# Mutating a minibinder against FliW

The target is the flagellar assembly factor FliW from Bacillota: MRIQTERFGVLDVPDEAVIRFPQGIPGFPQEKAFVLLPCAEADAFAFLQSIMTPPLAFLLVTPFAFFPDYNAPIHIEQVRHIGIDENNLGEIWTIVTVPDNYHDMTTNLLAPLVINRKKGEAAQVVLEKTNYTTKHRLYPASASTEANGKGGG

The starting design is a 91-residue minibinder: DISIAEKLGNDPKKILKEFNKLEKELKKLDPDNLMVALASAQLAMAKEYFLRKVKESGDPNYKLPKKDFDRIVKLFEDAEKFIKKYIKKHQ

Here is the predicted structure of the unmutated complex.
């Protein structure tokens, strides 16, 4: 199929590349169909591009590349409706927030996306009993002048 | 021509030098280009992880597990490809 995108122009995507969110994404309940576009230049990242809405794309990151100890305890009941079970574990991605200063990029470790590539379905899941937040920094802290180093105290 | 993996030989001094070289090259590119920002973030985080592992080992000659070394080599290869494509596209 051919889709319009603001960032990438017109793309030809296979129909089987479509990923559906049966329950939508929180804040975007009308957006139910997306395509996952890998970023070849930075393979920890991908764009989840709306098929319906050319300017709408979510920047995603595989959280394990930035947070090796990330533990996403997802209950089967949260993802059974998209065909995830003990024998078909999905892919985990997290949404990146890109502010005006790209050094301040963060990702939402509290509410990962679970994607079943085989079925072409996905859901956003909020983790329970965790200290993760919606804003974990992707850039290491700068060694700027704000790092007084000695002061502590 | 020899591969990045052969040049580095899992030597932490050579790995650090390659991180620093690629960071310098990326810093010369347009900071307002999103792809430059993503490549830079990925490289910076990998460098921080690498430095932490070397420090935790207590061995200045610490060799990464093969899996981690292979991931870093791929990261370097991808960064070099991106920089070359960017420069070609923008003069």
């Amino acid at each position: 199929m051919r889709i319009q995108t603001e960032r990438f122009g017109v793309l030809d995507v296979p129909d089987e590349a479509v990923i559906r969110f049966p329950q939508g994404i929180p804040g975007f309940p009308q957006e139910k169909a997306f395509v996952l576009l890998p970023c070849a230049e930075a393979d920890a990242f991908a764009f989840l591009q709306s098929i319906m809405t050319p300017p709408l794309a979510f920047l995603l990151v595989t959280p394990f590349a930035f947070f090796p100890d990330y533990n996403a305890p997802i209950h089967i009941e949260q993802v059974r409706h998209i065909g995830i079970d003990e024998n078909n574990l999905g892919e985990i991605w997290t949404i990146v927030t890109v502010p005006d200063n790209y050094h301040d990029m963060t990702t939402n470790l509290l509410a990962p996306l679970v994607i079943n590539r085989k079925k072409g379905e996905a859901a956003q899941v909020v983790l329970e009993k965790t200290n993760y937040t919606t804003k974990h920094r992707l850039y290491p802290a700068s060694a700027s002048t704000e790092a007084n180093g000695k002061g502590g105290g | 021509d020899i591969s990045i993996a052969e040049k580095l030989g899992n030597d932490p001094k050579k790995i650090l030098k390659e991180f620093n070289k690629l960071e310098k090259e990326l810093k010369k590119l347009d900071p307002d280009n999103l792809m430059v920002a993503l490549a830079s973030a990925q490289l910076a985080m990998a460098k921080e992880y690498f430095l932490r592992k070397v420090k935790e080992s207590g061995d200045p000659n610490y060799k990464l597990p093969k899996k981690d070394f292979d991931r870093i080599v791929k990261l370097f290869e991808d960064a070099e490809k991106f920089i070359k494509k960017y420069i070609k596209k923008h003069q």

The binder's third helix lies across a largely hydrophobic FliW surface that includes Phe45, Phe47, Leu59, Phe66, Tyr102, Met105 and Leu138 to Pro140. Its fourth helix meets an acidic target loop carrying Glu41 and Asp43. Nothing here is measured: all structures and effects on binding are computed predictions.

## Trial 1: P31W/M45D

Binder Pro31, in a loop, grazes target Tyr102, while Met45 on the third helix rests against target Phe66, Leu138 and Pro140. Is the P31W/M45D variant a weaker or stronger partner for FliW?

Apparently neither, by prediction, so the starting design stays. Trp31 reaches target His103, and Asp45 keeps only target Phe66. A gain may offset a loss, or both may matter little.

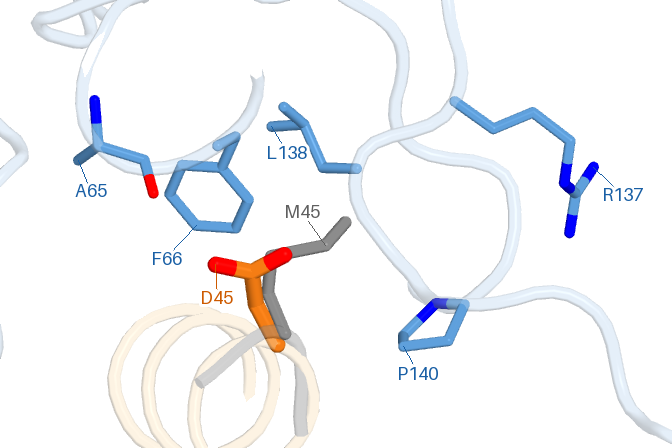
M45D near target Phe66, Leu138 and Pro140, with the old side chain gray, the new one orange and target residues blue. Throughout, dashed lines are the polar contacts of just the one model drawn; the description keeps to bonds found in a majority of the models.

## Trial 2: N33L/A41D

The binder's loop residue Asn33 brushes target Tyr102, and its third-helix Ala41 sits against target Phe66 and Tyr139. Does N33L/A41D strengthen the binder's hold?

No, predicted binding gets far weaker, and the binder cannot be placed reliably. Burying a charge among aromatic rings is a plausible cause, though N33L may contribute.

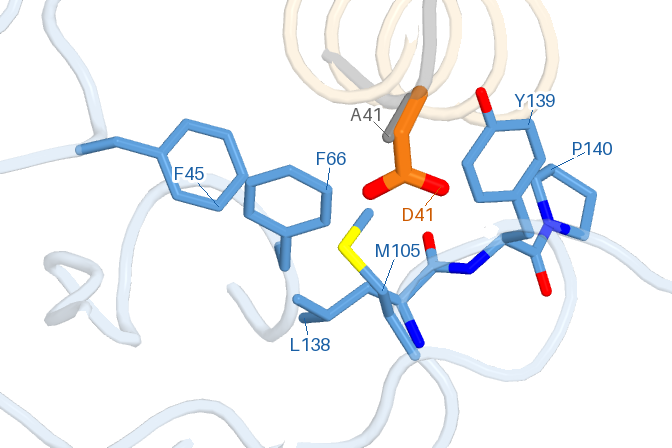
A41D, overlaid on the earlier pose, near target Phe66, Leu138 and Tyr139.

## Trial 3: Q42W/M45A

Binder Gln42 touches target Ala42 and hydrogen-bonds to the backbone of target Ala44. One turn along, binder Met45 contacts target Phe66, Leu138 and Pro140. What consequence does Q42W/M45A have for binding?

Predicted binding becomes far stronger, making this the best design so far. Trp42 spreads over target Ala42, Ala44, Phe45, Ala65 and Phe66, while Ala45 retains target Phe66. Elsewhere, binder Leu34 gains target Leu59, binder Ser40 meets target Tyr139, and binder Arg52 forms a salt bridge with target Asp69. The indole probably buries more hydrophobic surface while alanine makes room, but their contributions cannot be separated.

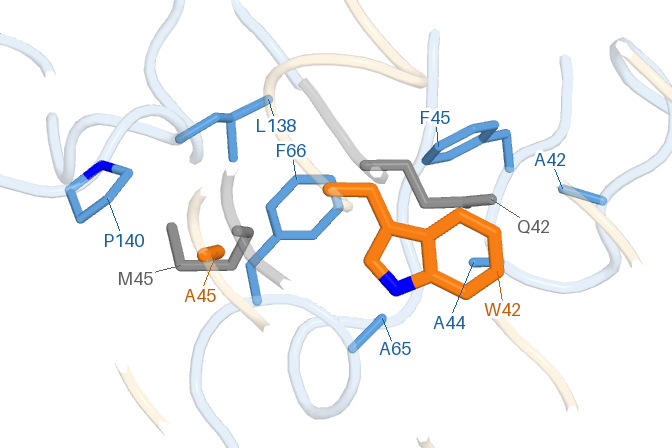
Q42W/M45A with target Ala44, Phe45, Ala65 and Phe66.

## Trial 4: N33Y/A45V

Binder Asn33 lies just within reach of target Tyr102, and binder Ala45 touches target Phe66. Were the binder to carry N33Y/A45V, how would it fare?

Far worse than the best design so far, the prediction says, with no dependable pose. Branched valine favors helices less than alanine and may crowd binder Trp42, although the tyrosine could also be responsible.

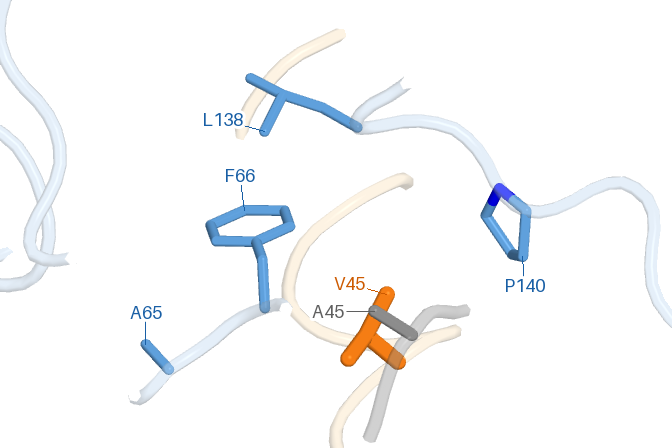
A45V beside target Ala65 and Phe66.

## Trial 5: L38W/A41F

On the third helix, Leu38 nestles among target Phe45, Leu59 and Met105, and Ala41 now meets target Leu138 and Tyr139. Is the L38W/A41F variant a weaker or stronger partner?

Far weaker, it appears from the prediction, which finds no convincing placement. Two large rings probably overfill this closely fitted stretch.

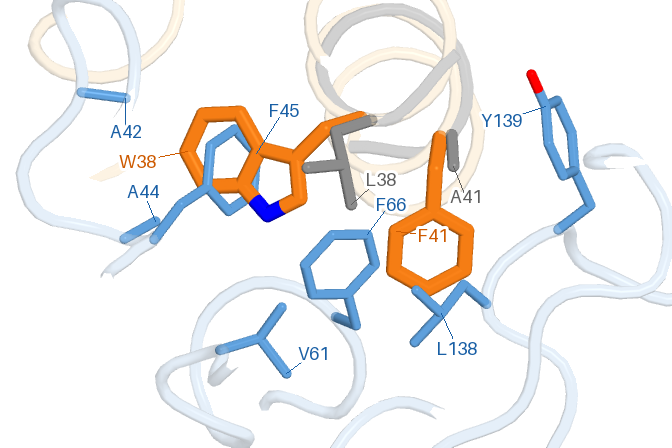
L38W/A41F, overlaid on the earlier pose, among target Phe45, Phe66 and Leu138.

## Trial 6: A39E/E48F

Binder Ala39 only skims target Phe45, and binder Glu48 leans on target Pro140. Does A39E/E48F tighten the hold on FliW?

No, computed binding gets much weaker and the pose is uncertain. Glu39 may be repelled by the target's acidic loop, but a cost from Phe48 cannot be excluded.

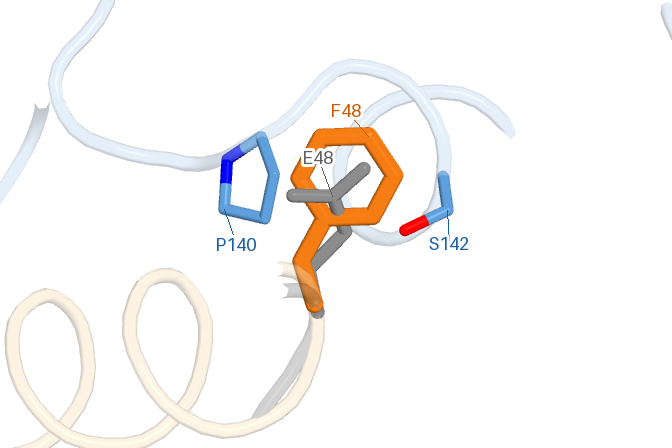
E48F, overlaid on the earlier pose, near target Pro140 and Ser142.

## Trial 7: D32F/A37F

Binder Asp32 grazes target Tyr102. Binder Ala37 rests on that same ring and makes a backbone hydrogen bond to target Tyr139. What does D32F/A37F do to binding?

It becomes far weaker in the model. Phe32 still hardly reaches target Tyr102, while Phe37 contacts target Tyr102, His103, Met105 and Tyr139. However, binder Leu34 loses target Leu59 and Val98, and binder Ser40 loses target Tyr139, suggesting that the added bulk props the helix away.

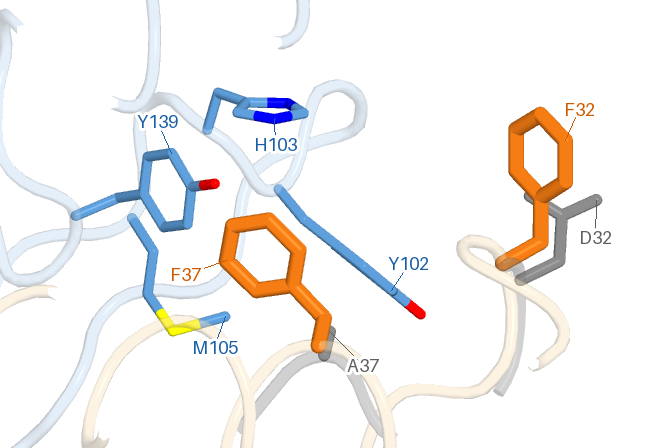
D32F/A37F with target Tyr102, His103, Met105 and Tyr139.

## Trial 8: L38Y/R52K

Binder Leu38 contacts target Phe45, Leu59 and Met105, and binder Arg52 pairs with target Asp69. How would a binder carrying L38Y/R52K fare?

It is expected to do far worse, and no trustworthy pose emerges. Lysine keeps the positive charge, so suspicion falls mainly on tyrosine's rigid ring and polar hydroxyl in a hydrophobic pocket.

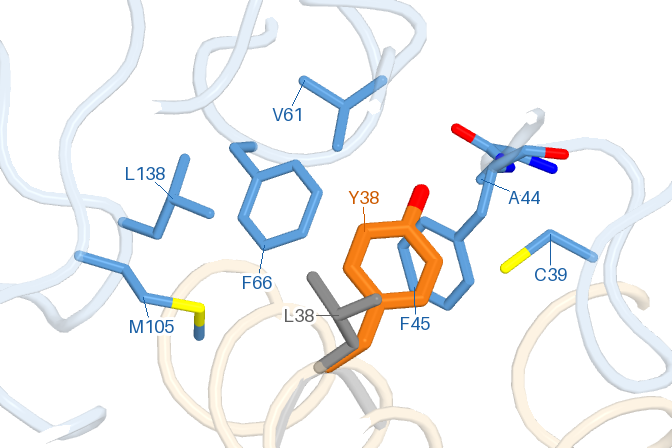
L38Y, overlaid on the earlier pose, near target Phe45, Val61 and Met105.

## Trial 9: L38Y/A41G

Binder Leu38 occupies the pocket at target Phe45, Leu59 and Met105, with binder Ala41 nearby against target Leu138 and Tyr139. Does L38Y/A41G make a weaker or stronger partner?

A far weaker one, by prediction, again without a settled pose. Trimming the neighbor apparently does not accommodate tyrosine, and glycine may itself destabilize the helix.

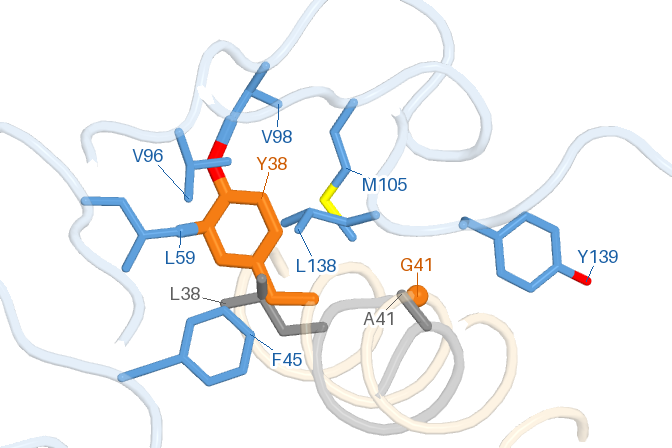
L38Y/A41G with target Phe45, Leu59, Met105 and Tyr139.

## Trial 10: A37I/L38E

Binder Ala37 meets target Tyr102 and Tyr139, and binder Leu38 meets target Phe45, Leu59 and Met105. Does A37I/L38E strengthen the binder's grip?

No, modelled binding gets far weaker, leaving the placement unresolved. Burying glutamate in a hydrophobic pocket is probably costly, and isoleucine may add crowding.

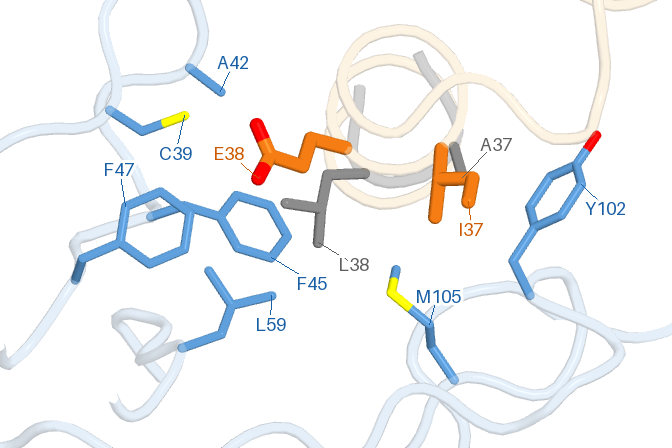
A37I/L38E with target Phe45, Leu59, Tyr102 and Met105.

## Trial 11: A37L/K85Y

Binder Ala37 lies against target Tyr102 and bonds through the backbone to target Tyr139. On the fourth helix, Lys85 forms a salt bridge with target Glu41. What consequence does A37L/K85Y have?

Predicted binding becomes weaker. Leu37 touches target Tyr102 and His103 but lacks the hydrogen bond, and Tyr85 touches target Glu41 without pairing charges. Binder Leu34 and Ser40 also lose target Leu59 and Tyr139, respectively. Either mutation could explain the decline.

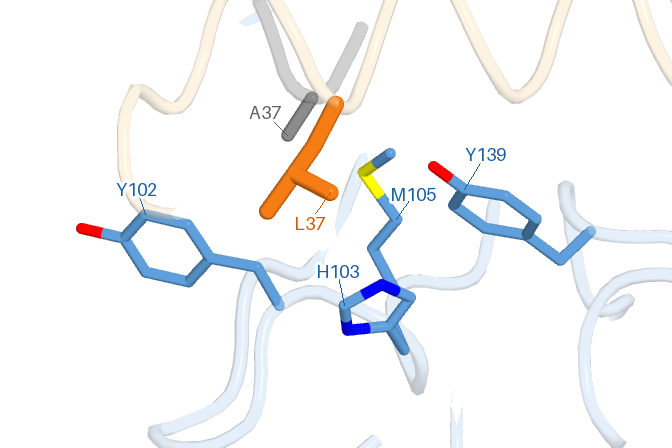
A37L beside target Tyr102, His103 and Tyr139.

## Trial 12: Y49W

Binder Tyr49, on the third helix, rests on target Pro68. Were the binder to carry Y49W, how would it fare?

Likely worse than the best design so far, according to the model. Trp49 still rests on target Pro68, so the contacts do not explain the drop.

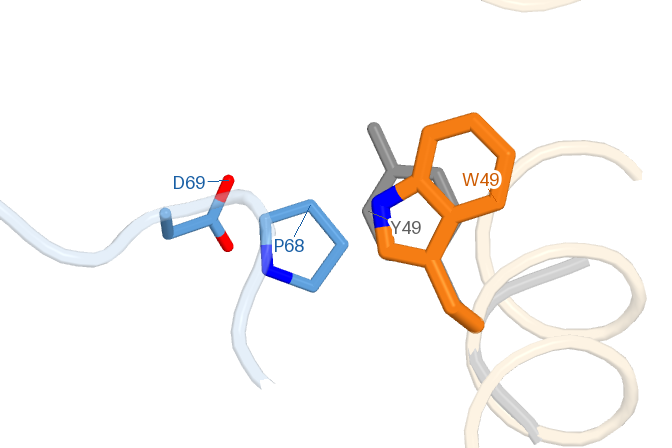
Y49W beside target Pro68 and Asp69.

## Trial 13: A45L/K85R

Binder Ala45 touches target Phe66, and binder Lys85 pairs with target Glu41. Is the A45L/K85R variant a weaker or stronger partner?

Much weaker, the prediction suggests. Leu45 adds target Pro140, but Arg85 scarcely reaches target Glu41 and the salt bridge is gone. That loss, crowding beside binder Trp42, or both may be responsible.

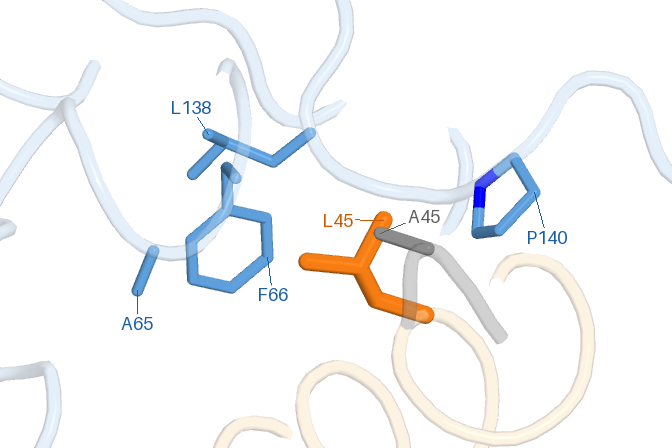
A45L near target Phe66 and Pro140.

## Trial 14: L38F/R71D

Binder Leu38 sits among target Phe45, Leu59 and Met105, while Arg71 on the fourth helix brushes target Phe64 and Pro68. Does L38F/R71D strengthen binding?

No, it is computed to be far weaker, with no reliable pose. Even a ring without a hydroxyl may fit the pocket poorly, though the charge reversal at binder position 71 could also hurt.

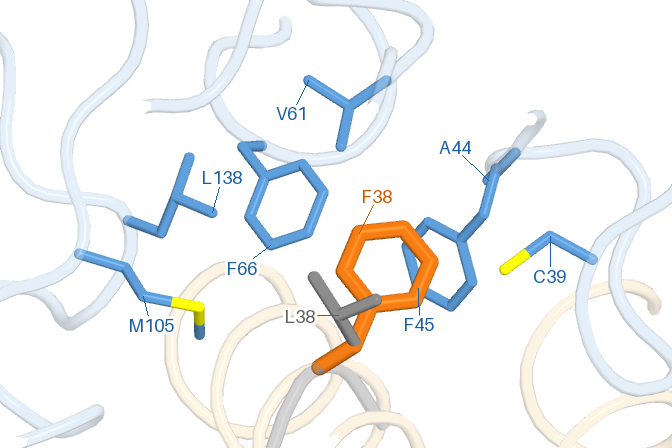
L38F, overlaid on the earlier pose, near target Phe45, Phe66 and Met105.

## Trial 15: S40V

Binder Ser40, on the third helix, contacts target Tyr139. What effect does S40V have on binding?

Essentially none is predicted, and the mutation is not kept. Val40 touches the same target ring, suggesting that serine's hydroxyl is dispensable.

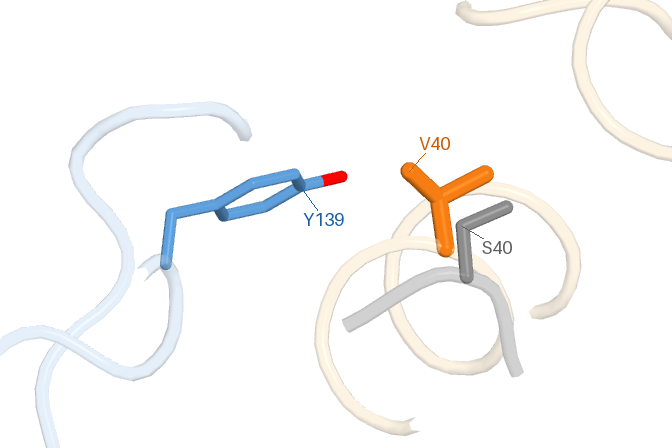
S40V beside target Tyr139.

## Trial 16: A39L

Binder Ala39 makes only glancing contact with target Phe45. How would the binder fare with A39L?

Better, by prediction, and this becomes the best design so far. Leu39 settles against target Ala42. Binder Ala41 trades target Leu138 for Phe66, while binder Leu34 and Trp42 lose target Leu59 and Phe45, respectively. The larger nonpolar side chain probably covers surface that alanine leaves open, outweighing those losses.

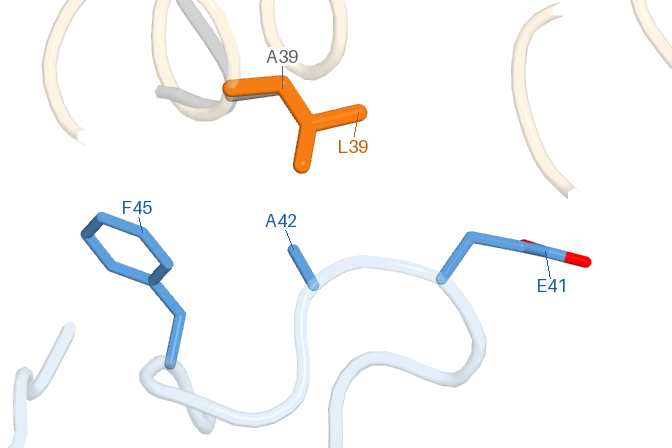
A39L with target Glu41, Ala42 and Phe45.

## Trial 17: L38M/R71H

Binder Leu38 still contacts target Phe45, Leu59 and Met105, and binder Arg71 skims target Phe64, Ala65 and Pro68. Is the L38M/R71H variant a weaker or stronger partner?

Apparently neither in the model, so it is not carried forward. Met38 keeps target Phe45 and Leu59 but not Met105, His71 meets target Ala65, and binder Ala41 regains target Leu138. Flexible, nonpolar methionine plausibly adapts to the pocket where rings and a charge do not.

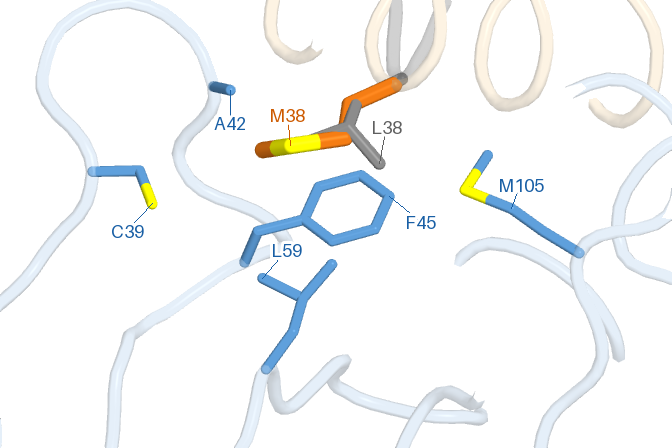
L38M among target Phe45, Leu59 and Met105.

## Trial 18: M35Y/L39F

On the third helix, Met35 now touches target Cys39 and Ala42, and Leu39 also touches target Ala42. Does M35Y/L39F strengthen the binder's hold?

Yes, it strengthens predicted binding, and both mutations are kept. Tyr35 contacts target Cys39, Ala40 and Phe47, and Phe39 contacts target Ala42 and Phe45. Binder Leu34, Ala41 and Trp42 regain target Leu59, Leu138 and Phe45, respectively, although Ala41 leaves target Phe66. Binder Asp78 loses a contact with target Glu41 and a like-charge approach to target Asp43. The two rings probably complement the target's phenylalanines, but neither can be credited alone.

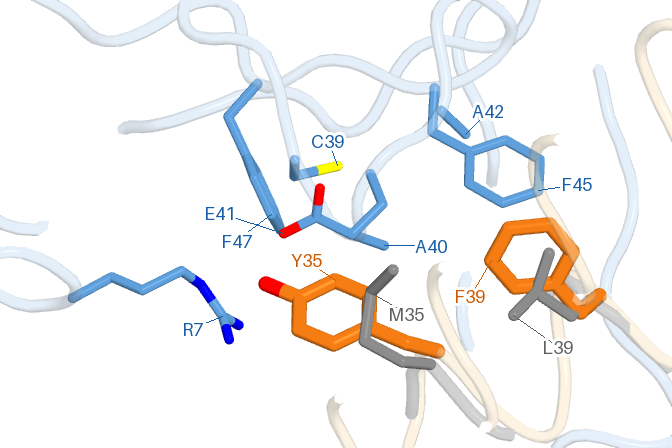
M35Y/L39F with target Cys39, Ala40, Ala42, Phe45 and Phe47.

## The final design

The best design overall carries M35Y/A39F/Q42W/M45A and is predicted, with a confident interface, to bind far better than the start: DISIAEKLGNDPKKILKEFNKLEKELKKLDPDNLYVALFSAWLAAAKEYFLRKVKESGDPNYKLPKKDFDRIVKLFEDAEKFIKKYIKKHQ

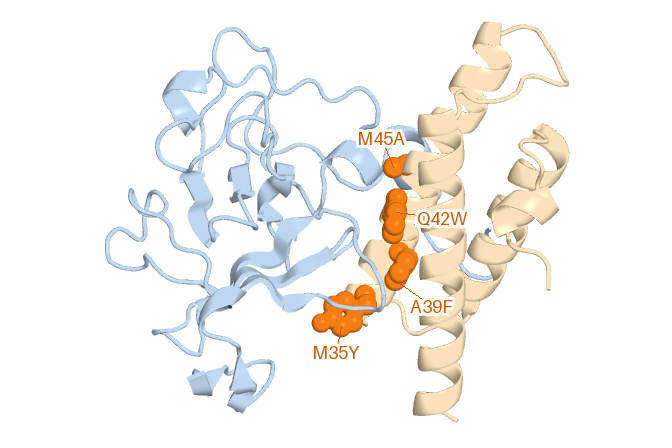
The final complex, with FliW pale blue, the binder pale orange and side chains that differ from the start as orange spheres.

## What FliW wants from a binder

The predictions favor a hydrophobic helix with large and small side chains in specific places. On the binder, Trp42 paired with Ala45 covers the region around target Phe66, and aromatic residues at 35 and 39 reach target Phe47 and Phe45. Binder position 38 suits leucine, with methionine apparently tolerated, while 37 and 41 do best as alanine. Binder Leu34 adds nonpolar contact, position 40 accepts serine or valine, and 49 prefers tyrosine to tryptophan. Around this core, binder Arg52, Lys74 and Lys85 pair with target Asp69, Asp43 and Glu41.

The predictions disfavor rings at binder position 38, acids at 38, 39 or 41, and added bulk at 37, at 41, or at 45 alongside Trp42. These cautions come from paired mutations, so each remains an inference.